Nanobody variants against the FAD assembly factor SdhE

Target, SdhE from Alphaproteobacteria: MDDGLSERRKRLVYRSAYTGTKETDLLLGYFAAHHIETLSEEQLNEYENLLKIEDPRLYKWVTGMEEAPKEYQGEVLDLIKNFKLSDCLID

Starting nanobody, numbered sequentially along the chain: EVQLVESGGGLVQPGRSLTLSCAASGFTGDIYLMGWYRQAPGKQRELVAAIELARIDYADSVKGRFTISRDNAKNSIYLQMNSLRPEDTALYYCAAADFARVGKLYWGQGTQVTVSS

Backbone model:
């Protein structure tokens, strides 16, 4: 069985955890582990583009310290900004 | 070394206001969650209000009456509690988590709020 979409999701989970800074790696790693299987192909495209952004800038967007430019606003950025990291932390 | 110090609790009449403060120190990573929880006698500890990343959450019972705010320069959060009711009577705890120890939630000692005639 060819599951090329599953391979793409696996690669994106890996990329999420190794994006450059400790804070961003942890946040996006947990986000991807929780959400990657439910993202649509369009949402995966948006997420992949977000991962190309340098970590300090992406971190400011996802924590609300800075608004993302309009071309990076979208459903996935909203999911990350609303992601409850605390839901992942207990046991 | 990690410390959360609450203040501002007290005895107040129904309909009045209080402001709680919590100062954080000793955290070595960026704090991604700070918030207020409360525990009334005989009840489970419950979320009141929290700031987590870009998100502010409130318990339904306090929406429109309580406002959480954060001063990043002071590593502090505040809870403005308006229109207080007897059912708001509880021990209020500050809580925080940082990226240095993902999975660890730190708690303050609590400050008592009593709303009574």
């Amino acid at each position: 069985m060819d599951d090329g979409l599953s391979e793409r999701r696996k690669r994106l989970v890996y990329r999420s955890a190794y994006t450059g800074t400790k804070e961003t790696d942890l946040l996006l790693g947990y986000f991807a582990a929780h959400h990657i299987e439910t993202l649509s192909e369009e949402q995966l495209n948006e997420y992949e583009n977000l991962l190309k952004i340098e970590d300090p800038r992406l971190y400011k967007w996802v924590t609300g310290m800075e608004e993302a430019p309009k071309e990076y606003q979208g459903e996935v950025l909203d999911l990350i900004k609303n992601f409850k990291l605390s839901d992942c932390l207990i046991d | 070394e990690v410390q959360l110090v609450e203040s501002g609790g007290g005895l107040v009449q129904p309909g009045r206001s209080l402001t709680l403060s919590c100062a954080a120190s000793g955290f070595t990573g960026d704090i991604y969650l700070m918030g207020w929880y409360r525990q009334a006698p005989g009840k489970q500890r419950e979320l009141v209000a929290a700031i987590e990343l870009a998100r502010i959450d409130y318990a339904d019972s306090v929406k429109g009456r309580f406002t959480i705010s954060r001063d990043n320069a002071k590593n502090s959060i505040y809870l403005q509690m308006n229109s207080l009711r007897p059912e708001d009577t509880a021990l209020y705890y500050c809580a925080a988590a940082d990226f240095a120890r993902v999975g660890k939630l730190y708690w303050g000692q609590g400050t008592q709020v009593t709303v009574s005639s």

All structures and effects on binding described here are computed predictions, not measurements.

Round 1. How does the starting nanobody respond to A54→G + D57→Y + F99→P?

Prediction: The variant ranks lower, so the start remains the running best. In the start, binder F99 in CDR3 lies against target E23, L26, L27, Y59 and L85. In CDR2, A54 touches target T63 and K81, and D57 forms a salt bridge with target K84. The variant cannot be placed reliably, and losing either the aromatic ring or the charge pair could explain the drop.

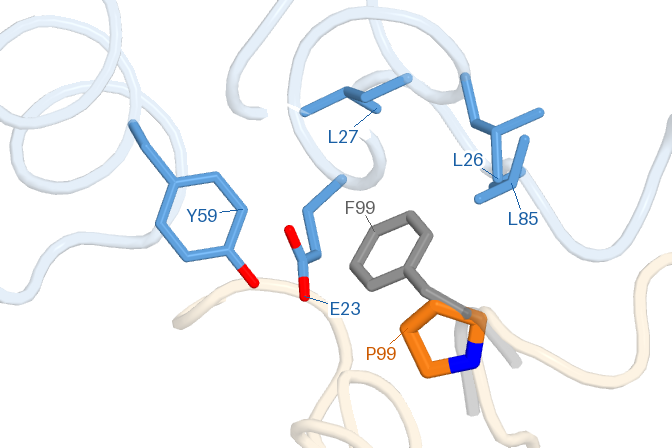
F99→P beside target E23, L26, L27, Y59 and L85, with the old side chain gray, the new one orange and target residues blue. In every panel, a dashed line is a polar contact in that particular model; the text goes by what most predictions agree on, which may be fewer bonds.

Round 2. What follows from Y32→R + A100→S?

Prediction: The pair is expected to reduce affinity greatly. Binder Y32 in CDR1 rests on target L85, whereas A100 only grazes target K22. No dependable complex emerges for the variant. A charged arginine probably suits a leucine neighbor poorly, though the two mutations are not separated.

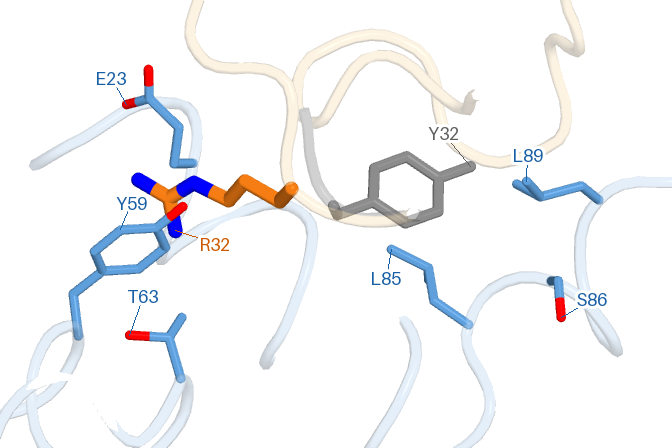
Y32→R with target E23, Y59, L85 and L89.

Round 3. What does Y32→I do alone?

Prediction: It is inferior by the score. The tyrosine that meets target L85 is gone, and the binding geometry becomes uncertain. Since isoleucine is hydrophobic too, the position seems to need more than a nonpolar group, perhaps the reach and flat face of a ring.

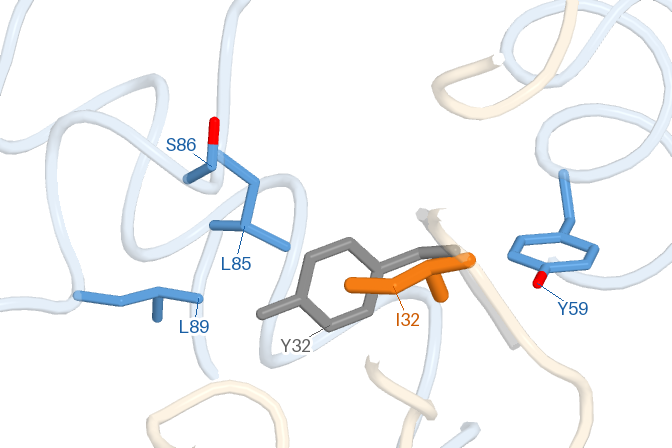
Y32→I near target Y59, L85, S86 and L89.

Round 4. Where does D30→E + L53→Y + A54→G rank?

Prediction: It ranks far lower than the start. Binder D30 in CDR1 hydrogen-bonds to target Y59, L53 contacts target L27, and A54 meets target T63 and K81. A bulkier residue next to a flexible glycine might unsettle CDR2, but without a trustworthy model of the variant, no single mutation can be blamed.

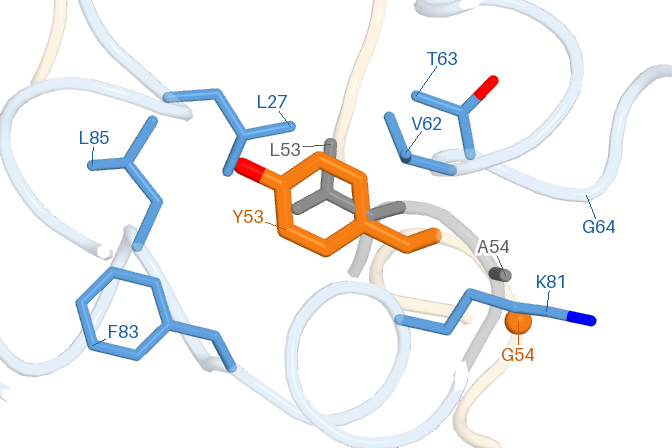
L53→Y + A54→G among target L27, V62, T63 and K81.

Round 5. What is the effect of A100→M in CDR3?

Prediction: This mutation is expected to enhance affinity, and the variant becomes the running best. Alanine only brushes target K22, and methionine finds no lasting partner, but the nanobody shifts on the target. Binder D30 leaves the like-charged target E23 and forms a salt bridge with target K22. Binder Y32 gains target L26, while F99 loses target L85. The benefit therefore appears indirect, arising from the new placement.

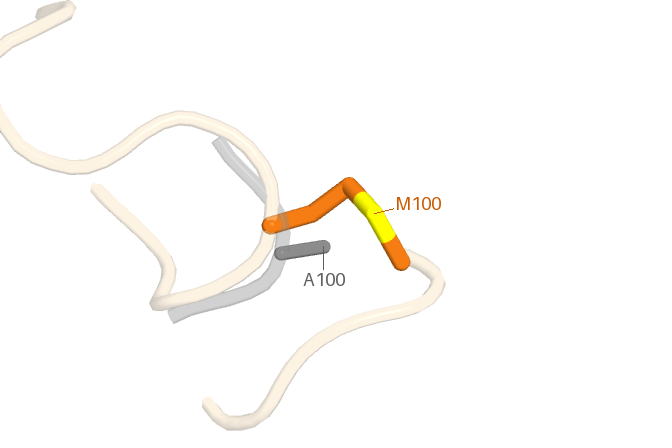
A100→M, with no target residue near enough to be drawn.

Round 6. How does D57→S + M100→A + V102→P compare with the running best?

Prediction: It ranks higher, and all three mutations are carried forward. Binder D57 pairs with target K84 and hydrogen-bonds to target S86, but also sits near the negative target D87. Serine keeps only the packing against K84, so relief from repulsion may outweigh the lost bonds. Binder position 100, now alanine again, has no steady contact either way. P102, like valine, skims target L26 and Y30 and might stiffen CDR3. The individual contributions are unresolved.

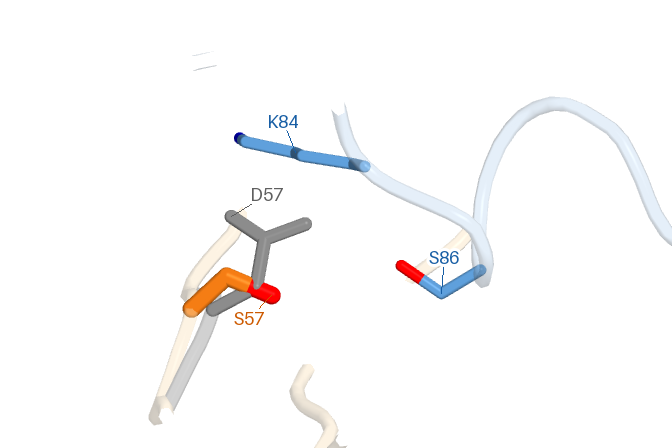
D57→S next to target K84 and S86.

Round 7. What happens with Y32→D?

Prediction: A large reduction in affinity is expected. Binder Y32 now lies against three target leucines, L26, L85 and L89, and the aspartate variant has no reliable placement. A short, charged side chain would cover little of this patch and be costly to strip of water, consistent with a preference for the aromatic ring.

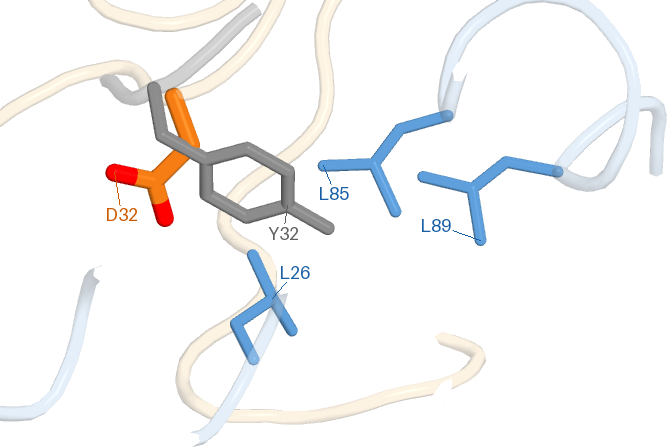
Y32→D facing target L26, L85 and L89.

Round 8. How does A50→N + E52→Q + P102→W fare?

Prediction: It is far inferior by the score, and its bound arrangement is uncertain. Binder E52 in CDR2 packs against target K84 and L85 and hydrogen-bonds to the backbone of L85 and S86 and to the S86 side chain. Glutamine replaces one accepting oxygen with a donor group, which could disrupt this network. Binder A50 and P102 touch the target only lightly, but their larger replacements may also contribute.

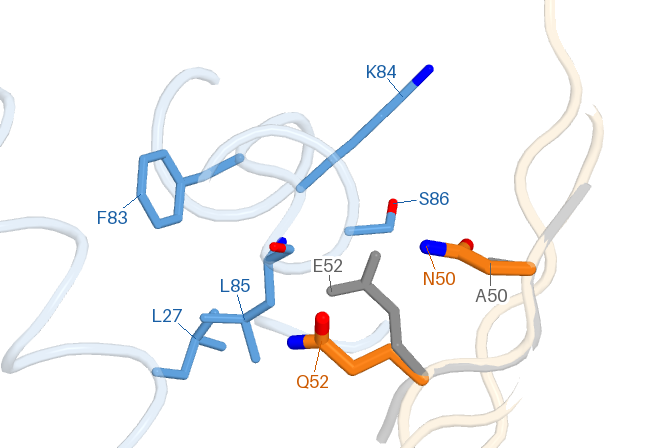
E52→Q + A50→N with target F83, K84, L85 and S86.

Round 9. What comes of D30→A + A54→Y + F99→E?

Prediction: The combination ranks far lower and yields no credible complex. Alanine cannot keep the salt bridge from binder D30 to target K22. Binder F99 leans on target K22, E23 and L26, so glutamate there would bring a negative charge toward E23. Either change could be costly, as could a tyrosine where A54 just reaches target Y59 and M65.

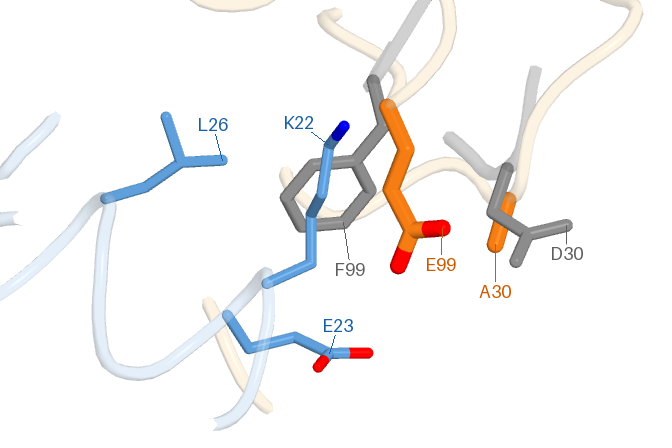
F99→E + D30→A beside target K22, E23 and L26.

Round 10. What does P102→N do to predicted binding?

Prediction: It is expected to reduce affinity sharply. Direct contact is marginal in both cases, with target L26 and Y30 for proline and target Y30 and I90 for asparagine. Elsewhere, however, binder D30 loses its bridge to target K22 and Y32 loses target L85 and L89, although Y32 and A54 pick up other contacts. Proline probably helps by holding CDR3 in a shape that supports the rest of the interface.

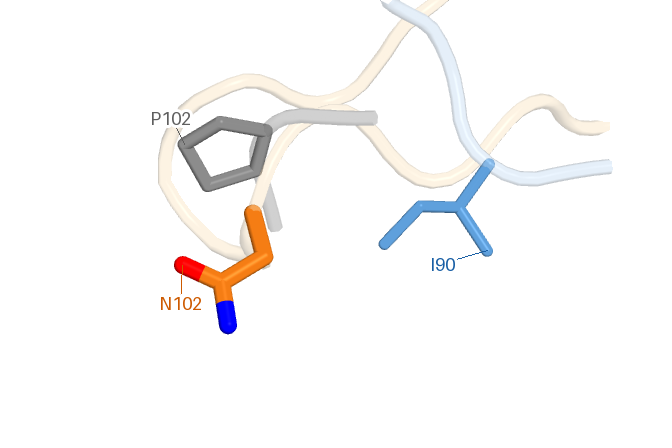
P102→N with target I90.

Round 11. Where does L33→Y + S57→Y stand?

Prediction: It ranks lower than the running best. In CDR1, binder L33 contacts target L85 and S86, and tyrosine trades L85 for L89. Binder position 57 stays against target K84. Although A54 gains target T63, the binder loses the Y32 contact with target L89 and hydrogen bonds from E52 to target S86 and from the L53 backbone to target Y59. The added bulk may displace these neighbors.

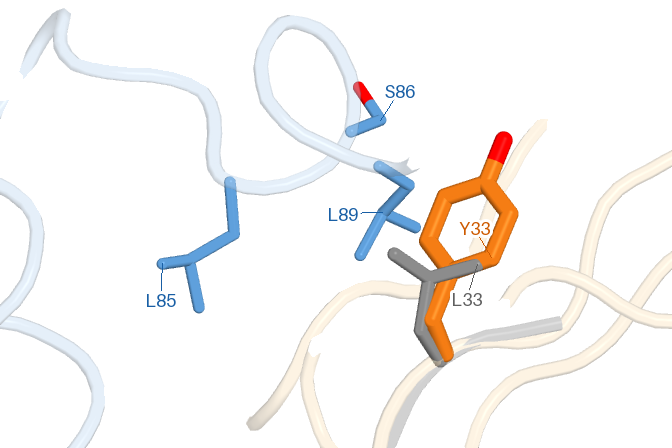
L33→Y near target L85, S86 and L89.

Round 12. What is the result of D30→E + S57→N?

Prediction: The pair is superior by the score and joins the running best. Binder N57 keeps the packing against target K84 and adds hydrogen bonds to target S86 and D87, plausibly because a neutral amide can donate to an acid without repelling it. E30 retains the salt bridge to target K22, though it lies close to the like-charged target E23. Binder R45 and R55 also gain contacts with target I90 and K84, respectively. The contacts point toward N57, but neither mutation is tested alone.

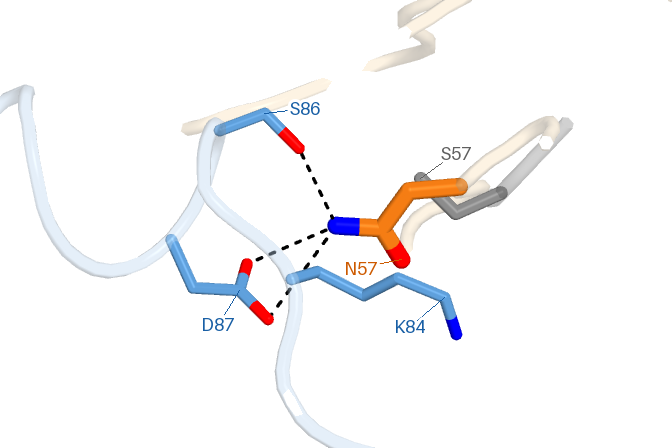
S57→N alongside target K84, S86 and D87.

Round 13. How does G103→A in CDR3 compare?

Prediction: It ranks about level, and glycine stays. Both residues make only glancing contact with target Y30 and L89. Binder L105 loses its contact with target I90, but the extra methyl group seems tolerated.

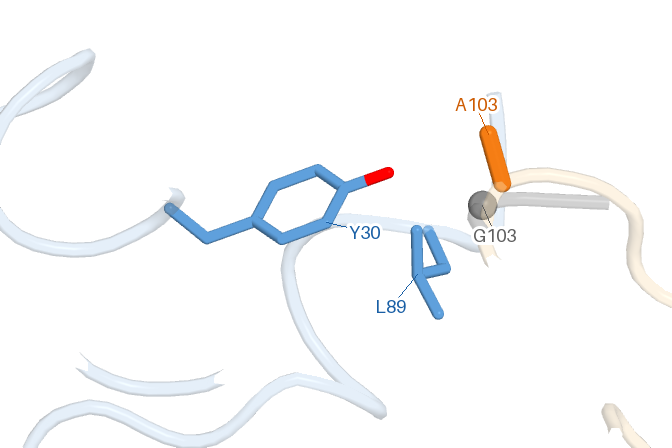
G103→A beside target Y30 and L89.

Round 14. What is expected of E30→W + Y32→M + E52→Q?

Prediction: Together they are expected to reduce affinity greatly. They alter three interactions at once: the binder's salt bridge to target K22, its ring on target L26, L85 and L89, and its hydrogen bonds to target L85 and S86. The variant cannot be positioned with confidence, and the cost cannot be divided among the mutations.

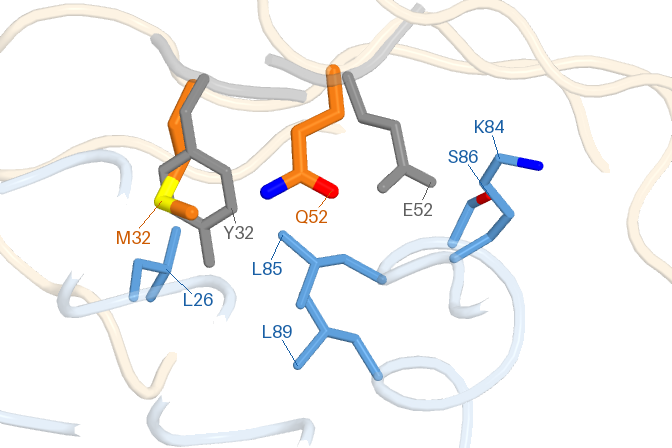
E52→Q + Y32→M among target L26, K84, L85, S86 and L89.

Round 15. What does N57→E change?

Prediction: The variant ranks far lower. Glutamate still lies against target K84 and hydrogen-bonds to target S86, but the bond to target D87 disappears. Binder R55 and L105 also lose contact with target K84 and I90, respectively. As round 6 suggests, a negative charge here is probably unwelcome near target D87, despite the neighboring lysine.

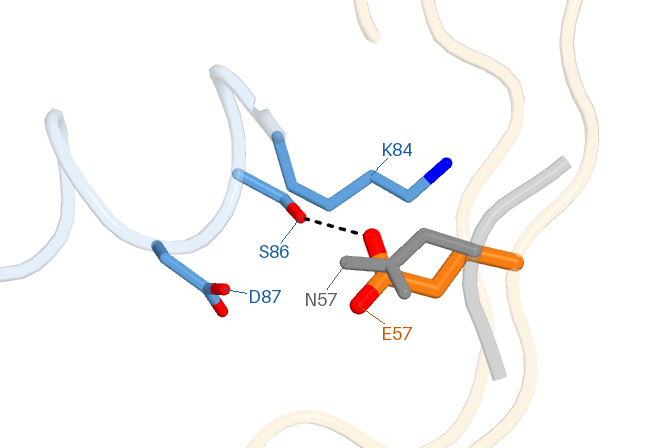
N57→E with target K84, S86 and D87.

Round 16. How does the design respond to E52→L + P102→T?

Prediction: The result is far inferior by the score, with no dependable bound structure. A leucine side chain cannot make the hydrogen bonds that binder E52 forms with target L85 and S86. Threonine replaces the proline that skims target L26 and Y30, and round 10 shows that a change there can be costly by itself. Both mutations may matter.

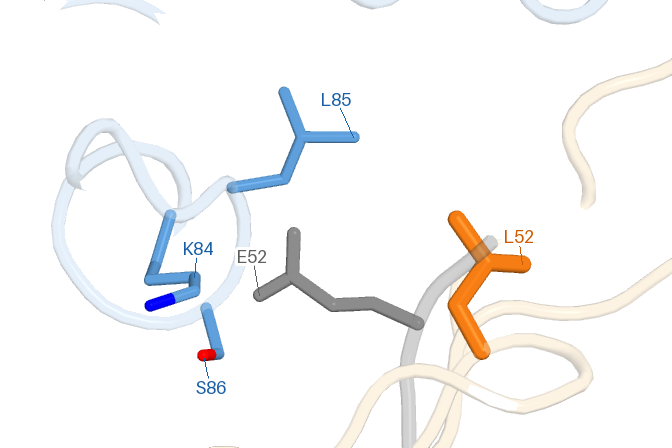
E52→L facing target K84, L85 and S86.

Round 17. What follows from A50→L in CDR2?

Prediction: It is expected to reduce affinity. Leucine, like alanine, hardly reaches target S86, but surrounding contacts rearrange. Binder Y32 loses target L89, L33 loses target L85, and framework Y37 loses its hydrogen bond to the target S86 backbone. New contacts with target L27, T63 and I90 apparently do not compensate. The larger side chain may crowd its neighbors.

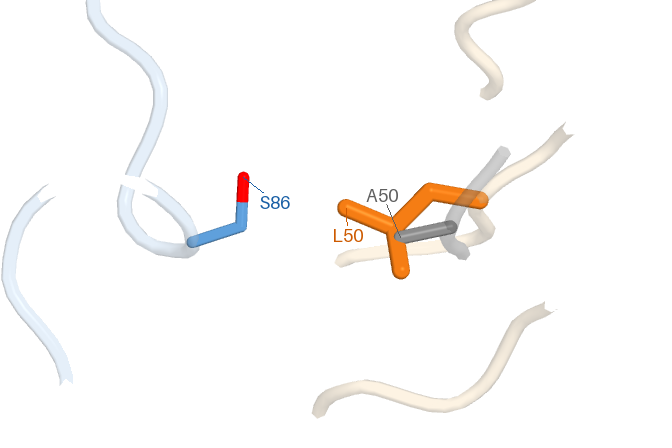
A50→L near target S86.

Round 18. Where does A50→P rank?

Prediction: It ranks far lower than the running best. The light touch on target S86 fades, binder Y37 loses its bond to that residue's backbone, and both Y37 and R45 lose target I90. Binder G103 and L105 gain backbone hydrogen bonds to I90, and W107 meets target D91. Proline lacks a backbone NH and may distort the local strand, so this position seems to suit a small residue with an ordinary backbone.

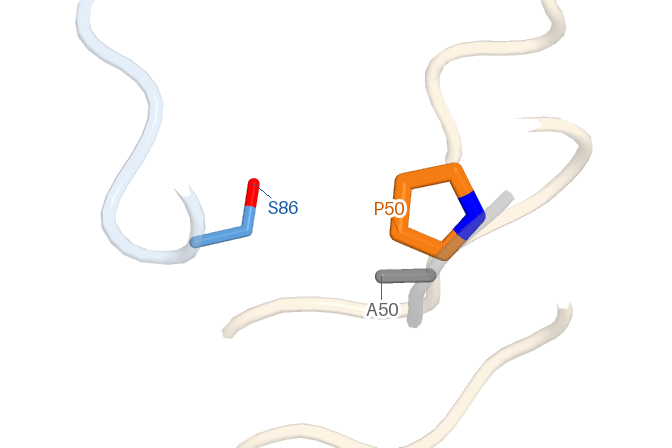
A50→P with target S86.

Round 19. What is the effect of L53→F?

Prediction: Expected affinity is essentially unchanged, and leucine is retained. Both side chains contact target E23, Y59 and L85. Phenylalanine adds target L27 but gives up the backbone hydrogen bond to Y59. Binder A54 and R55 gain contacts with target M65 and V62, respectively, while L47 loses target S86. Gains and losses appear to cancel.

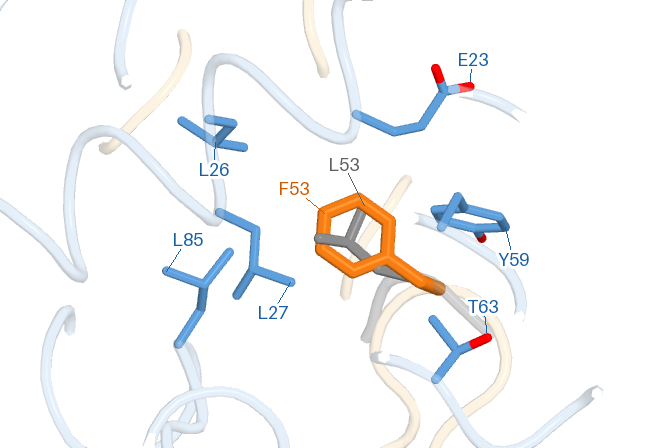
L53→F among target E23, L27, Y59 and L85.

The best design overall comes from round 12. It differs from the start by D30→E + D57→N + V102→P, ranks far higher, and has a confidently predicted interface.

Its sequence is: EVQLVESGGGLVQPGRSLTLSCAASGFTGEIYLMGWYRQAPGKQRELVAAIELARINYADSVKGRFTISRDNAKNSIYLQMNSLRPEDTALYYCAAADFARPGKLYWGQGTQVTVSS

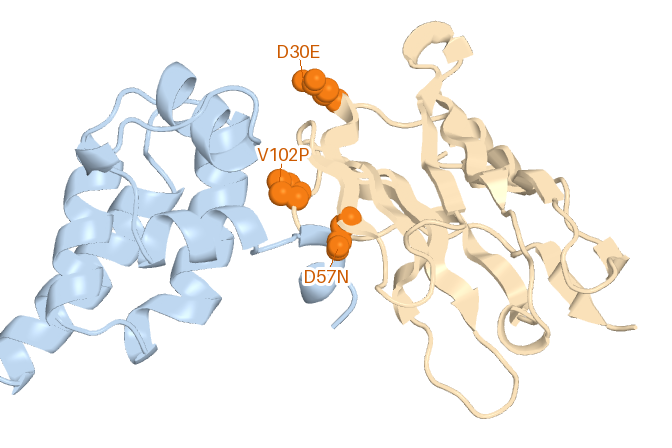
The whole final complex, with the target pale blue, the binder pale orange and the side chains that differ from the start as orange spheres.

The predictions favor a binder that covers SdhE's leucines and hydrogen-bonds along its K84 to D87 stretch. For packing, they favor aromatic rings at binder Y32, on target L26, L85 and L89, and at F99, on target K22, E23 and L26. Binder position 53 accepts leucine or phenylalanine. Binder L33, Y37, R45, L47, L105 and W107 extend the surface over target L85, S86, L89 and I90, while R55 bonds to the target backbone at K81 and F83.

For polar contacts, the predictions favor an acid at binder position 30 to meet target K22, glutamate at 52 for target L85 and S86, and a neutral polar residue such as asparagine at 57 for target S86 and D87. The evidence for positions 30, 52 and 99 is less direct, because they change only alongside other mutations. Binder A50 and P102 are favored despite scant contact, probably for the shape they maintain. The changes to avoid are charged or aliphatic residues at 32, a negative charge at 57, bulk or proline at 50, and asparagine at 102.